User: A methionine at the very tip of the target chain sits in a loop beside a mostly helical site. The target is the Solanum cell differentiation protein rcd1, possibly just one domain, and the binder is a 91-residue minibinder.

Target: MLLLEVTSVYRKFSPSMLSMREATRVCCALALFQVLANNPETRRGLIKAKIPCYFYPFLKPCEDHDEPLEHVRITTLGVLGDLTKFDDPYGSQALHLFLESEVVPLCLKCMDACDEMSRKLATLIVMKILTQESGLTYCCATPERFFAIVQVLR

Starting binder: MRKLSSEDEDELRDELSSMGIPDSVIDKIISILNSSLSPEEKFKKLMEVLEEDDDDDDDADFFFFAVIAFYAKKAGENNPELALAILKLLV

The predicted pose of the binder on its target:
Amino acid sequence: MLLLEVTSVYRKFSPSMLSMREATRVCCALALFQVLANNPETRRGLIKAKIPCYFYPFLKPCEDHDEPLEHVRITTLGVLGDLTKFDDPYGSQALHLFLESEVVPLCLKCMDACDEMSRKLATLIVMKILTQESGLTYCCATPERFFAIVQVLR
Amino acid sequence: MRKLSSEDEDELRDELSSMGIPDSVIDKIISILNSSLSPEEKFKKLMEVLEEDDDDDDDADFFFFAVIAFYAKKAGENNPELALAILKLLV
Repeated sequence: MLLLEVTSVYRKFSPSMLSMREATRVCCALALFQVLANNPETRRGLIKAKIPCYFYPFLKPCEDHDEPLEHVRITTLGVLGDLTKFDDPYGSQALHLFLESEVVPLCLKCMDACDEMSRKLATLIVMKILTQESGLTYCCATPERFFAIVQVLR
Repeated sequence: MRKLSSEDEDELRDELSSMGIPDSVIDKIISILNSSLSPEEKFKKLMEVLEEDDDDDDDADFFFFAVIAFYAKKAGENNPELALAILKLLV
């Protein structure tokens, strides 16, 4: 049910045809995912089921001020940020999921080309990943990754 | 969870009213949220109230999620009982 609410708007993100009412519906569903992300047991369940992978279409940079899209992106980054609690007993599963997925490249794009709030939230996610040894190793594994990170961090 | 402040109640009423929910339904919603019931029991009663006169099940679900999201925001971060109740509704 909740996942259906998220997936129902995928076609409207490219092109951006999302109404404010539709954005509010999706953000309400994302707010409930954020509650689940803030509780250790339900956070573990979200990671094991790879639920964050359903949120990645919402992270695309927007070219202009598109308030419905910005609201969904900001809320999505908030949920992902709450999943970066890598210090809990199952934190290594969350980090592994993030490093194998598109999270880092998408956050770097948000840091480079999005609104101020999205840039701040994406930066926090990348910084939390970089404080982990395997996260740092991933980011330094190629000159392309290293250069991309340095460019967006200034 | 403790009762909503009068400021929280005003905020919820404004938001639900903007969605087109009648004041009589909003009063019932606030009463349920302020009750001593468990989060799970509150969610059952909220869904019953919202389905009562709804011609479109999608609208009832949206209103329900909006109310729960508001309530969870006011309950704070560390509420395992609320999180488990939300999980039961969505899994």

How do they meet?

Reply: Binder helices 4 and 5 cover a hydrophobic patch that includes the target's Leu32, Val35 and Leu36. Helix 4 also reaches that methionine, Met1, and the target's Arg21 and Arg25. Every structure and binding outcome here is a model's prediction, not a measurement. Each mutant is compared with the template, the best design so far.

User: In helix 5, the binder's Ala83 rests on the target's Asn39, and Ile86 on Leu32, Val35 and Leu36. True or false: serine in place of Ala83, with aspartate in place of Ile86, would cost predicted binding.

Reply: True, binding is predicted to fall, and the mutant has no reliable placement. Burying a carboxylate among three hydrophobic side chains is probably costly, though the serine may contribute.

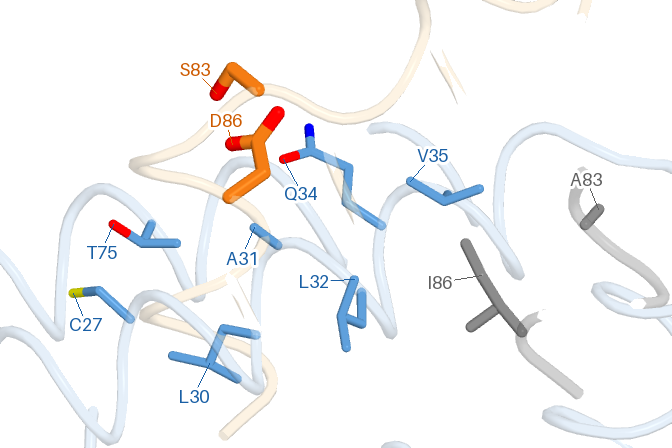
Ser83 and Asp86 overlaid on the template's pose near target Ala31, Leu32 and Val35, with old side chains gray, new ones orange and target residues blue. These views use one predicted model apiece and draw its polar contacts as dashes; the text follows the consensus of the predictions, so the two can differ.

User: In helix 4, Phe62 lies against the target's Thr24 and Arg25, while Ala69 grazes Cys28, Ala31 and Leu32. Does leucine in place of Phe62, with glycine in place of Ala69, compromise recognition?

Reply: Yes, predicted recognition is compromised, and the docking is uncertain. Leucine offers less surface and glycine tends to loosen helices, so either could be responsible.

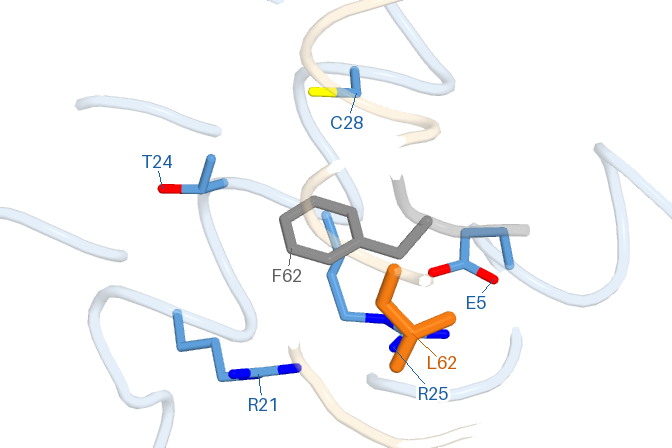
Leu62 overlaid on the template's pose near target Arg21, Thr24 and Arg25.

User: Summarise the consequence of glutamate in place of Phe62 alone, at that same contact with Thr24 and Arg25.

Reply: Reduced predicted binding, with no dependable pose. An acid looks suited to the target's arginines, but this template may need the ring's packing more.

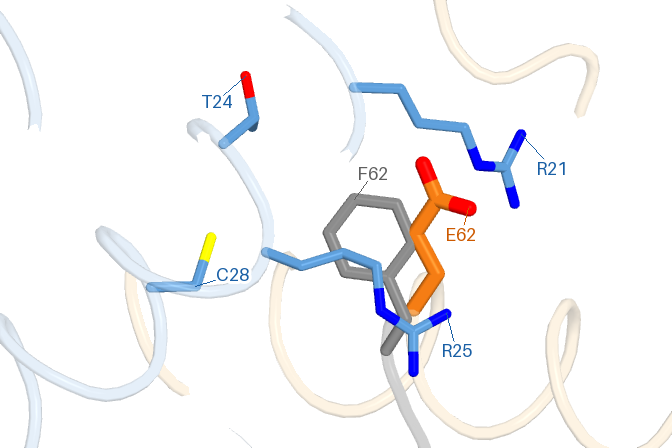
Glu62 overlaid on the template's pose near target Arg21, Thr24 and Arg25.

User: The binder's Ile68 sits against the target's Leu32, which Ala69 also brushes. Assess whether leucine in place of Ile68, with isoleucine in place of Ala69, damages binding.

Reply: It does; modelled binding suffers and no clear arrangement emerges. A bulky, branched residue at 69 may crowd the target helix, although the substitutions are not separated.

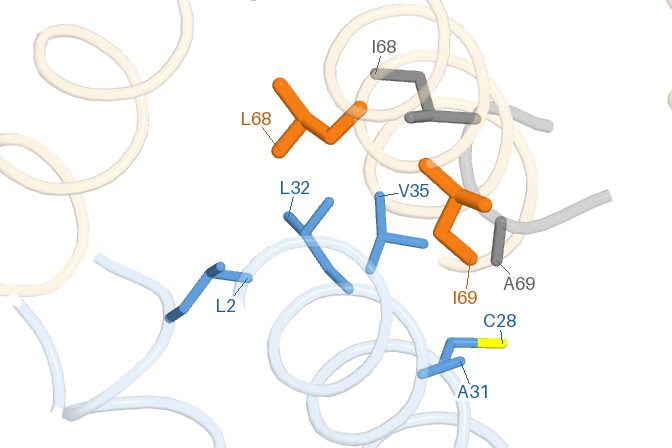
Leu68 and Ile69 near target Cys28, Ala31 and Leu32.

User: Glu77, in a binder loop, makes no lasting target contact, while Ile86 covers the hydrophobic patch. True or false: aspartate in place of Glu77, with valine in place of Ile86, would cost binding.

Reply: True, binding is expected to drop, and the pose is unreliable. Valine may be too short to span Leu32, Val35 and Leu36, but an effect on the loop cannot be excluded.

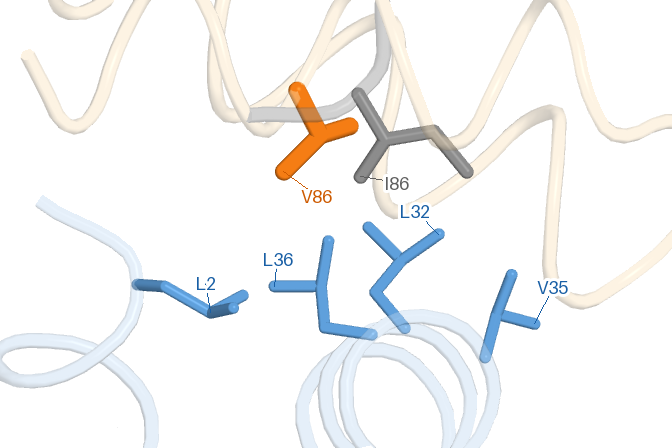
Val86 near target Leu32, Val35 and Leu36.

User: Phe65 in helix 4 nestles against the target's Met1 and Leu32. Does tyrosine in place of Phe65 compromise recognition?

Reply: Yes, computed recognition worsens, without a settled pose. The only addition is a hydroxyl, which may lack room or a hydrogen-bond partner among these nonpolar neighbours.

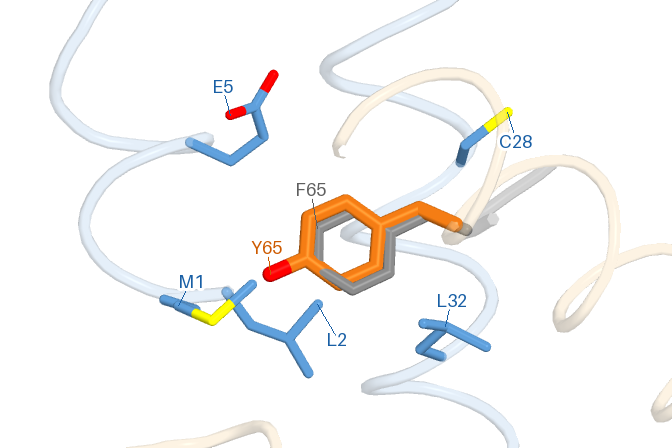
Tyr65 near target Met1, Leu2, Glu5 and Leu32.

User: Met19 in binder helix 1 has no steady target contact, and Ile68 meets Leu32. Summarise the consequence of leucine in place of both Met19 and Ile68.

Reply: Enhanced predicted binding, so this mutant becomes the template. Leu68 still meets Leu32, and Leu19 grazes the target's Arg21. Elsewhere, Phe62 now lies against Arg21, Ala69 settles on Cys28, and Leu89 forms a backbone hydrogen bond with Met1. Leucine suits helices and may seat the binder better, but neither substitution can take sole credit. Leu68 evidently is tolerated, which casts more suspicion on the earlier Ile69.

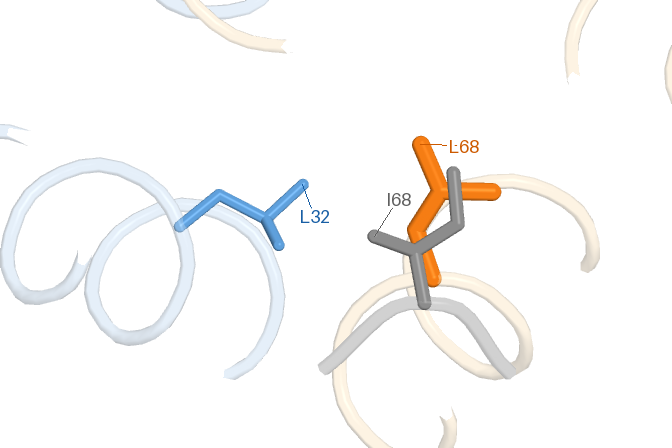
Leu68 beside target Leu32.

User: Asp58 in helix 4 makes a hydrogen bond, involving backbone, with the target's Arg25. Assess whether serine in place of Asp58 damages binding.

Reply: It does; predicted binding suffers badly. Serine only skims Arg25, and Ala69 loses its packing on Cys28. A negative charge facing this arginine probably helps hold helix 4 in position.

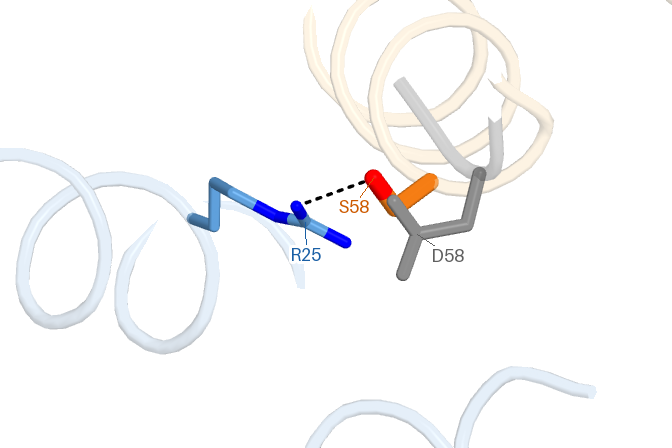
Ser58 beside target Arg25.

User: Phe62 now contacts the target's Arg21, Thr24 and Arg25, and Phe65 contacts Met1, Leu2, Glu5 and Leu32. True or false: glutamate in place of Phe62, with tyrosine in place of Phe65, would cost binding.

Reply: True, the predicted loss is large, with no trustworthy pose. Changing both rings disturbs packing on two parts of the site, and the blame cannot be divided from this mutant.

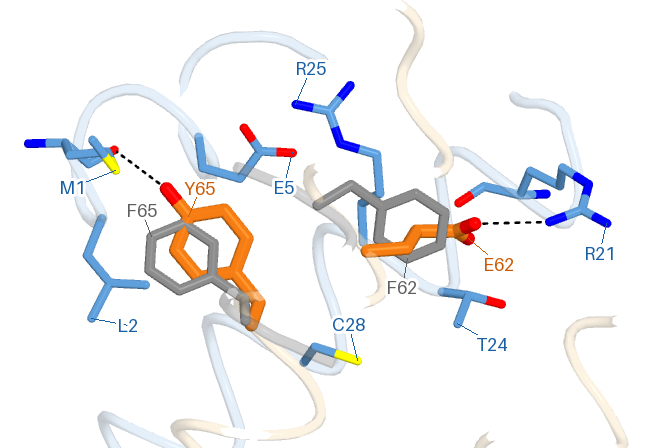
Glu62 and Tyr65 near target Met1, Glu5, Arg21 and Arg25.

User: Met47 in binder helix 3 just brushes the target's Met1. Does arginine in place of Met47 compromise recognition?

Reply: No, predicted recognition improves, and Arg47 joins the template. It packs against Met1, while the binder's Leu90 gains a backbone hydrogen bond to Met1 and gives up contact with the target's Ile51. Arginine's long aliphatic stem can lie along a methionine while its charge stays in water, which may steady the target's tip.

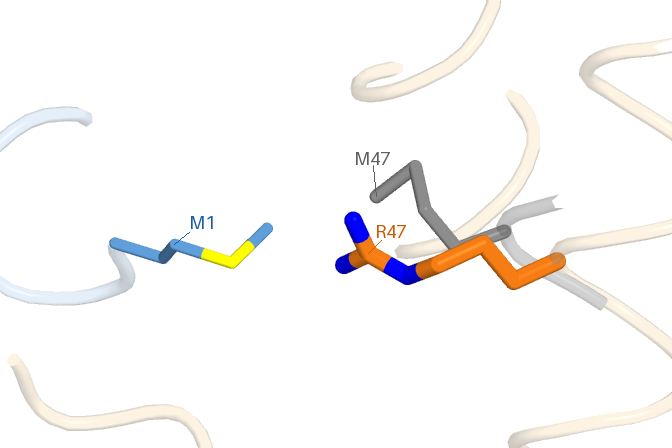
Arg47 beside target Met1.

User: Besides those contacts of Arg47 and Leu90 with Met1, Leu90 leans on the target's Phe33. Summarise the consequence of threonine in place of Arg47, with isoleucine in place of Leu90.

Reply: Sharply reduced predicted binding, and the placement becomes doubtful. Threonine may not reach Met1, and isoleucine's branching next to the backbone may fit poorly by Phe33. Either or both could matter.

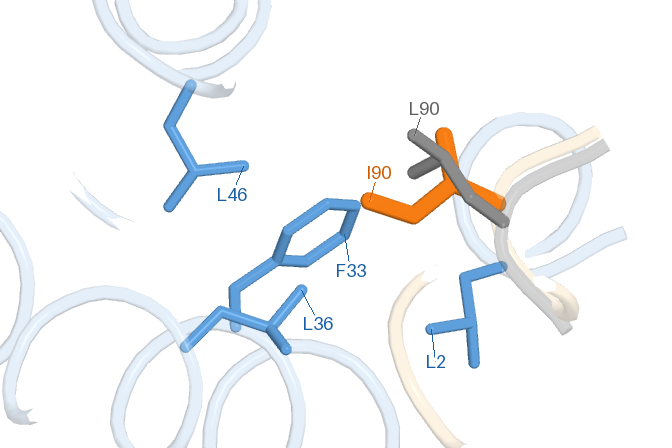
Ile90 near target Leu2, Phe33, Leu36 and Leu46.

User: Phe63 in helix 4 makes only glancing contact with the target's Arg21. Assess whether aspartate in place of Phe63 damages binding.

Reply: It does; modelled binding suffers heavily. Asp63 makes no persistent target contact, despite the nearby arginine. So small a lost contact does not explain the drop; the ring may support the binder's own fold.

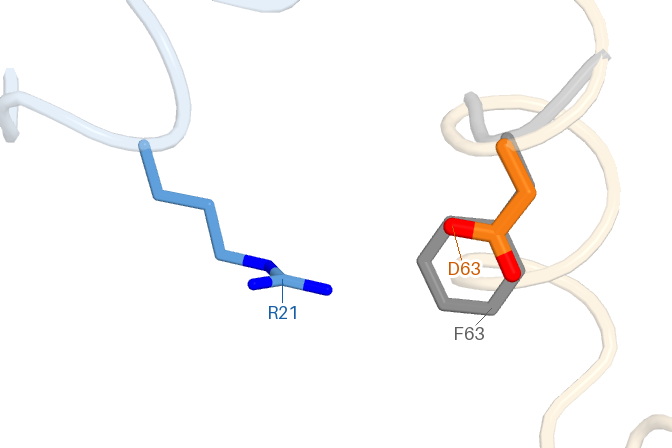
Asp63 and target Arg21.

User: Leu87 in helix 5 rests on the target's Leu36 and Thr42, and Leu90 engages Met1 and Phe33. True or false: alanine in place of Leu87, with methionine in place of Leu90, would cost binding.

Reply: False; predicted binding is about the same, and the template stays as it is. Ala87 hardly reaches Leu36 and Thr42. Met90 keeps both contacts, adds packing on Leu36 and forms a backbone hydrogen bond with Leu3. The flexible methionine may make up for what alanine gives away.

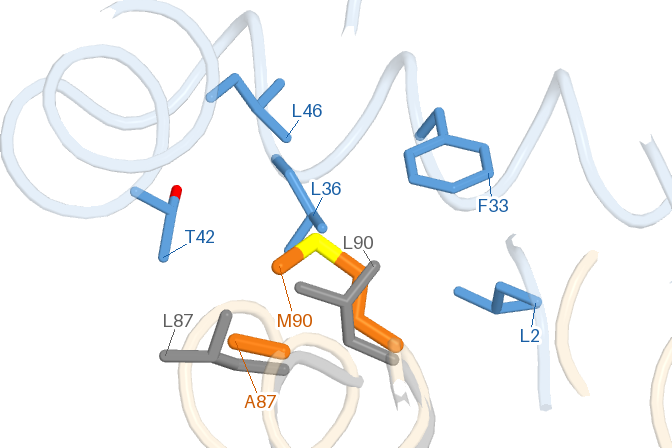
Ala87 and Met90 near target Phe33, Leu36 and Thr42.

User: Phe62 still lies against Arg21, Thr24 and Arg25. Does glutamate in place of Phe62, alone on the present template, compromise recognition?

Reply: No, recognition is predicted to improve, and Glu62 is carried forward. It lies along the target's Arg21 and Arg25 and forms a salt bridge with Arg21. The binder's Asp59 loses its own bridge to Arg21, and Leu89 loses its hydrogen bond to Met1 and its packing on Leu2.

The same substitution lowered predicted binding on the starting design, and again alongside Tyr65. Perhaps trading a ring for a charge pays only when the rest of the interface is well seated, here with Leu19, Arg47, Phe65 and Leu68.

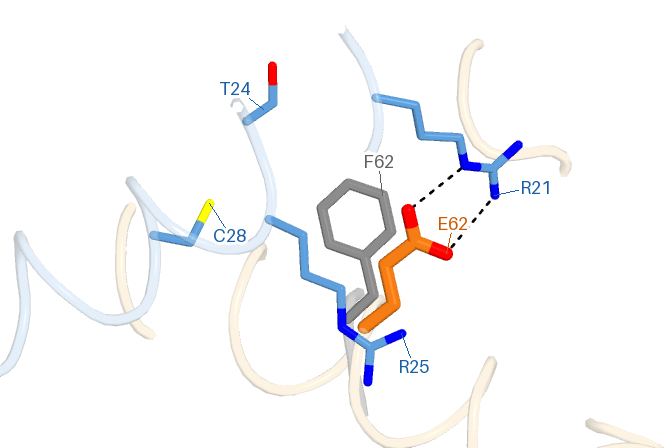
Glu62 near target Arg21, Thr24, Arg25 and Cys28.

User: Leu19 in helix 1 touches the target's Arg21 only lightly. Summarise the consequence of asparagine in place of Leu19.

Reply: Greatly reduced predicted binding, with no convincing pose. That light contact hardly accounts for it. Asparagine is polar and a poor helix former, so it may unsettle the binder's own packing.

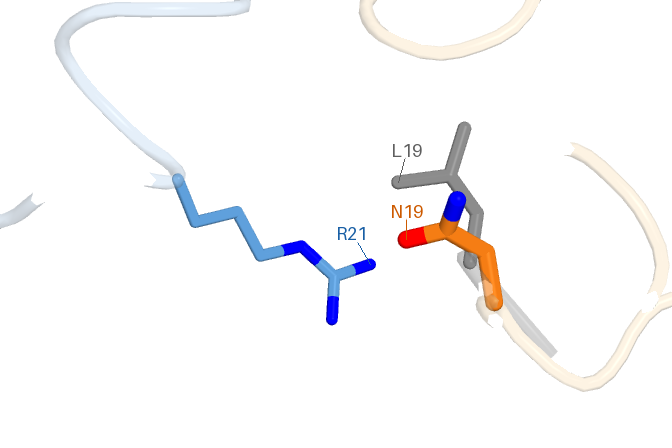
Asn19 overlaid on the template's pose near target Arg21.

User: The binder's Asp61 sits near a like charge, the target's Glu5, and Leu68 rests on Leu32. Assess whether serine in place of Asp61, with valine in place of Leu68, damages binding.

Reply: It does; computed binding suffers severely, and the docking is unresolved. Any relief from charge repulsion appears to be outweighed. Valine may fall short of Leu32, or Asp61 may have an unseen role.

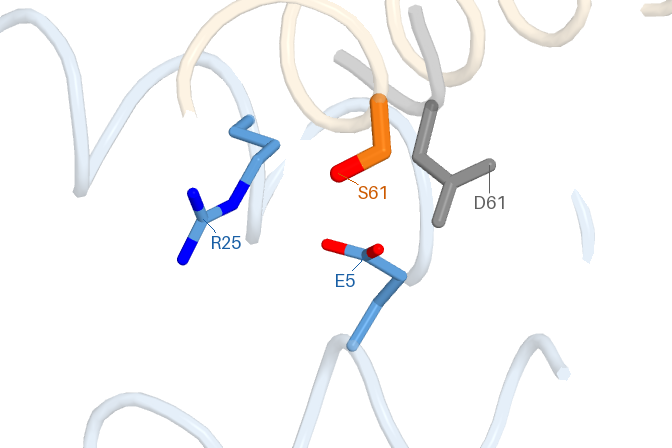
Ser61 near target Glu5 and Arg25.

User: Which design comes out best overall?

Reply: The one carrying Leu19, Arg47, Glu62 and Leu68. Its predicted binding is far better than that of the starting design, and its interface is modelled with confidence.

Final binder: MRKLSSEDEDELRDELSSLGIPDSVIDKIISILNSSLSPEEKFKKLREVLEEDDDDDDDADEFFFAVLAFYAKKAGENNPELALAILKLLV

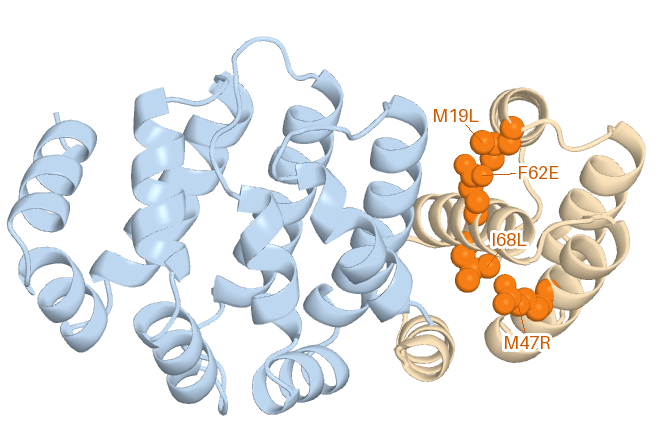
The whole final complex, with the target pale blue, the binder pale orange and side chains that differ from the start as orange spheres.

User: What does this target want from a binder?

Reply: The predictions favor a hydrophobic centre, with the binder's Phe65, Leu68 and Ile86 on the target's Leu32, Ile86 also covering Val35 and Leu36, and a small Ala69 against Cys28. At the basic edge they favor acids: Asp58 paired with Arg25 and, once the rest is well seated, Glu62 with Arg21. At the target's tip they favor a long Arg47 against Met1, while binder residues 89 to 91 make backbone hydrogen bonds to Met1, Leu2 and Leu3. Leucine at 90 covers Phe33, and methionine is tolerated there alongside Ala87.

They disfavor a hydroxyl on the ring at 65, serine at 58, and polar replacements for Leu19 or Phe63, little as those two touch the target. Shortening 68 or 86, putting a charge at 86, and moving 69 away from alanine also look best avoided, though those substitutions appear only in pairs.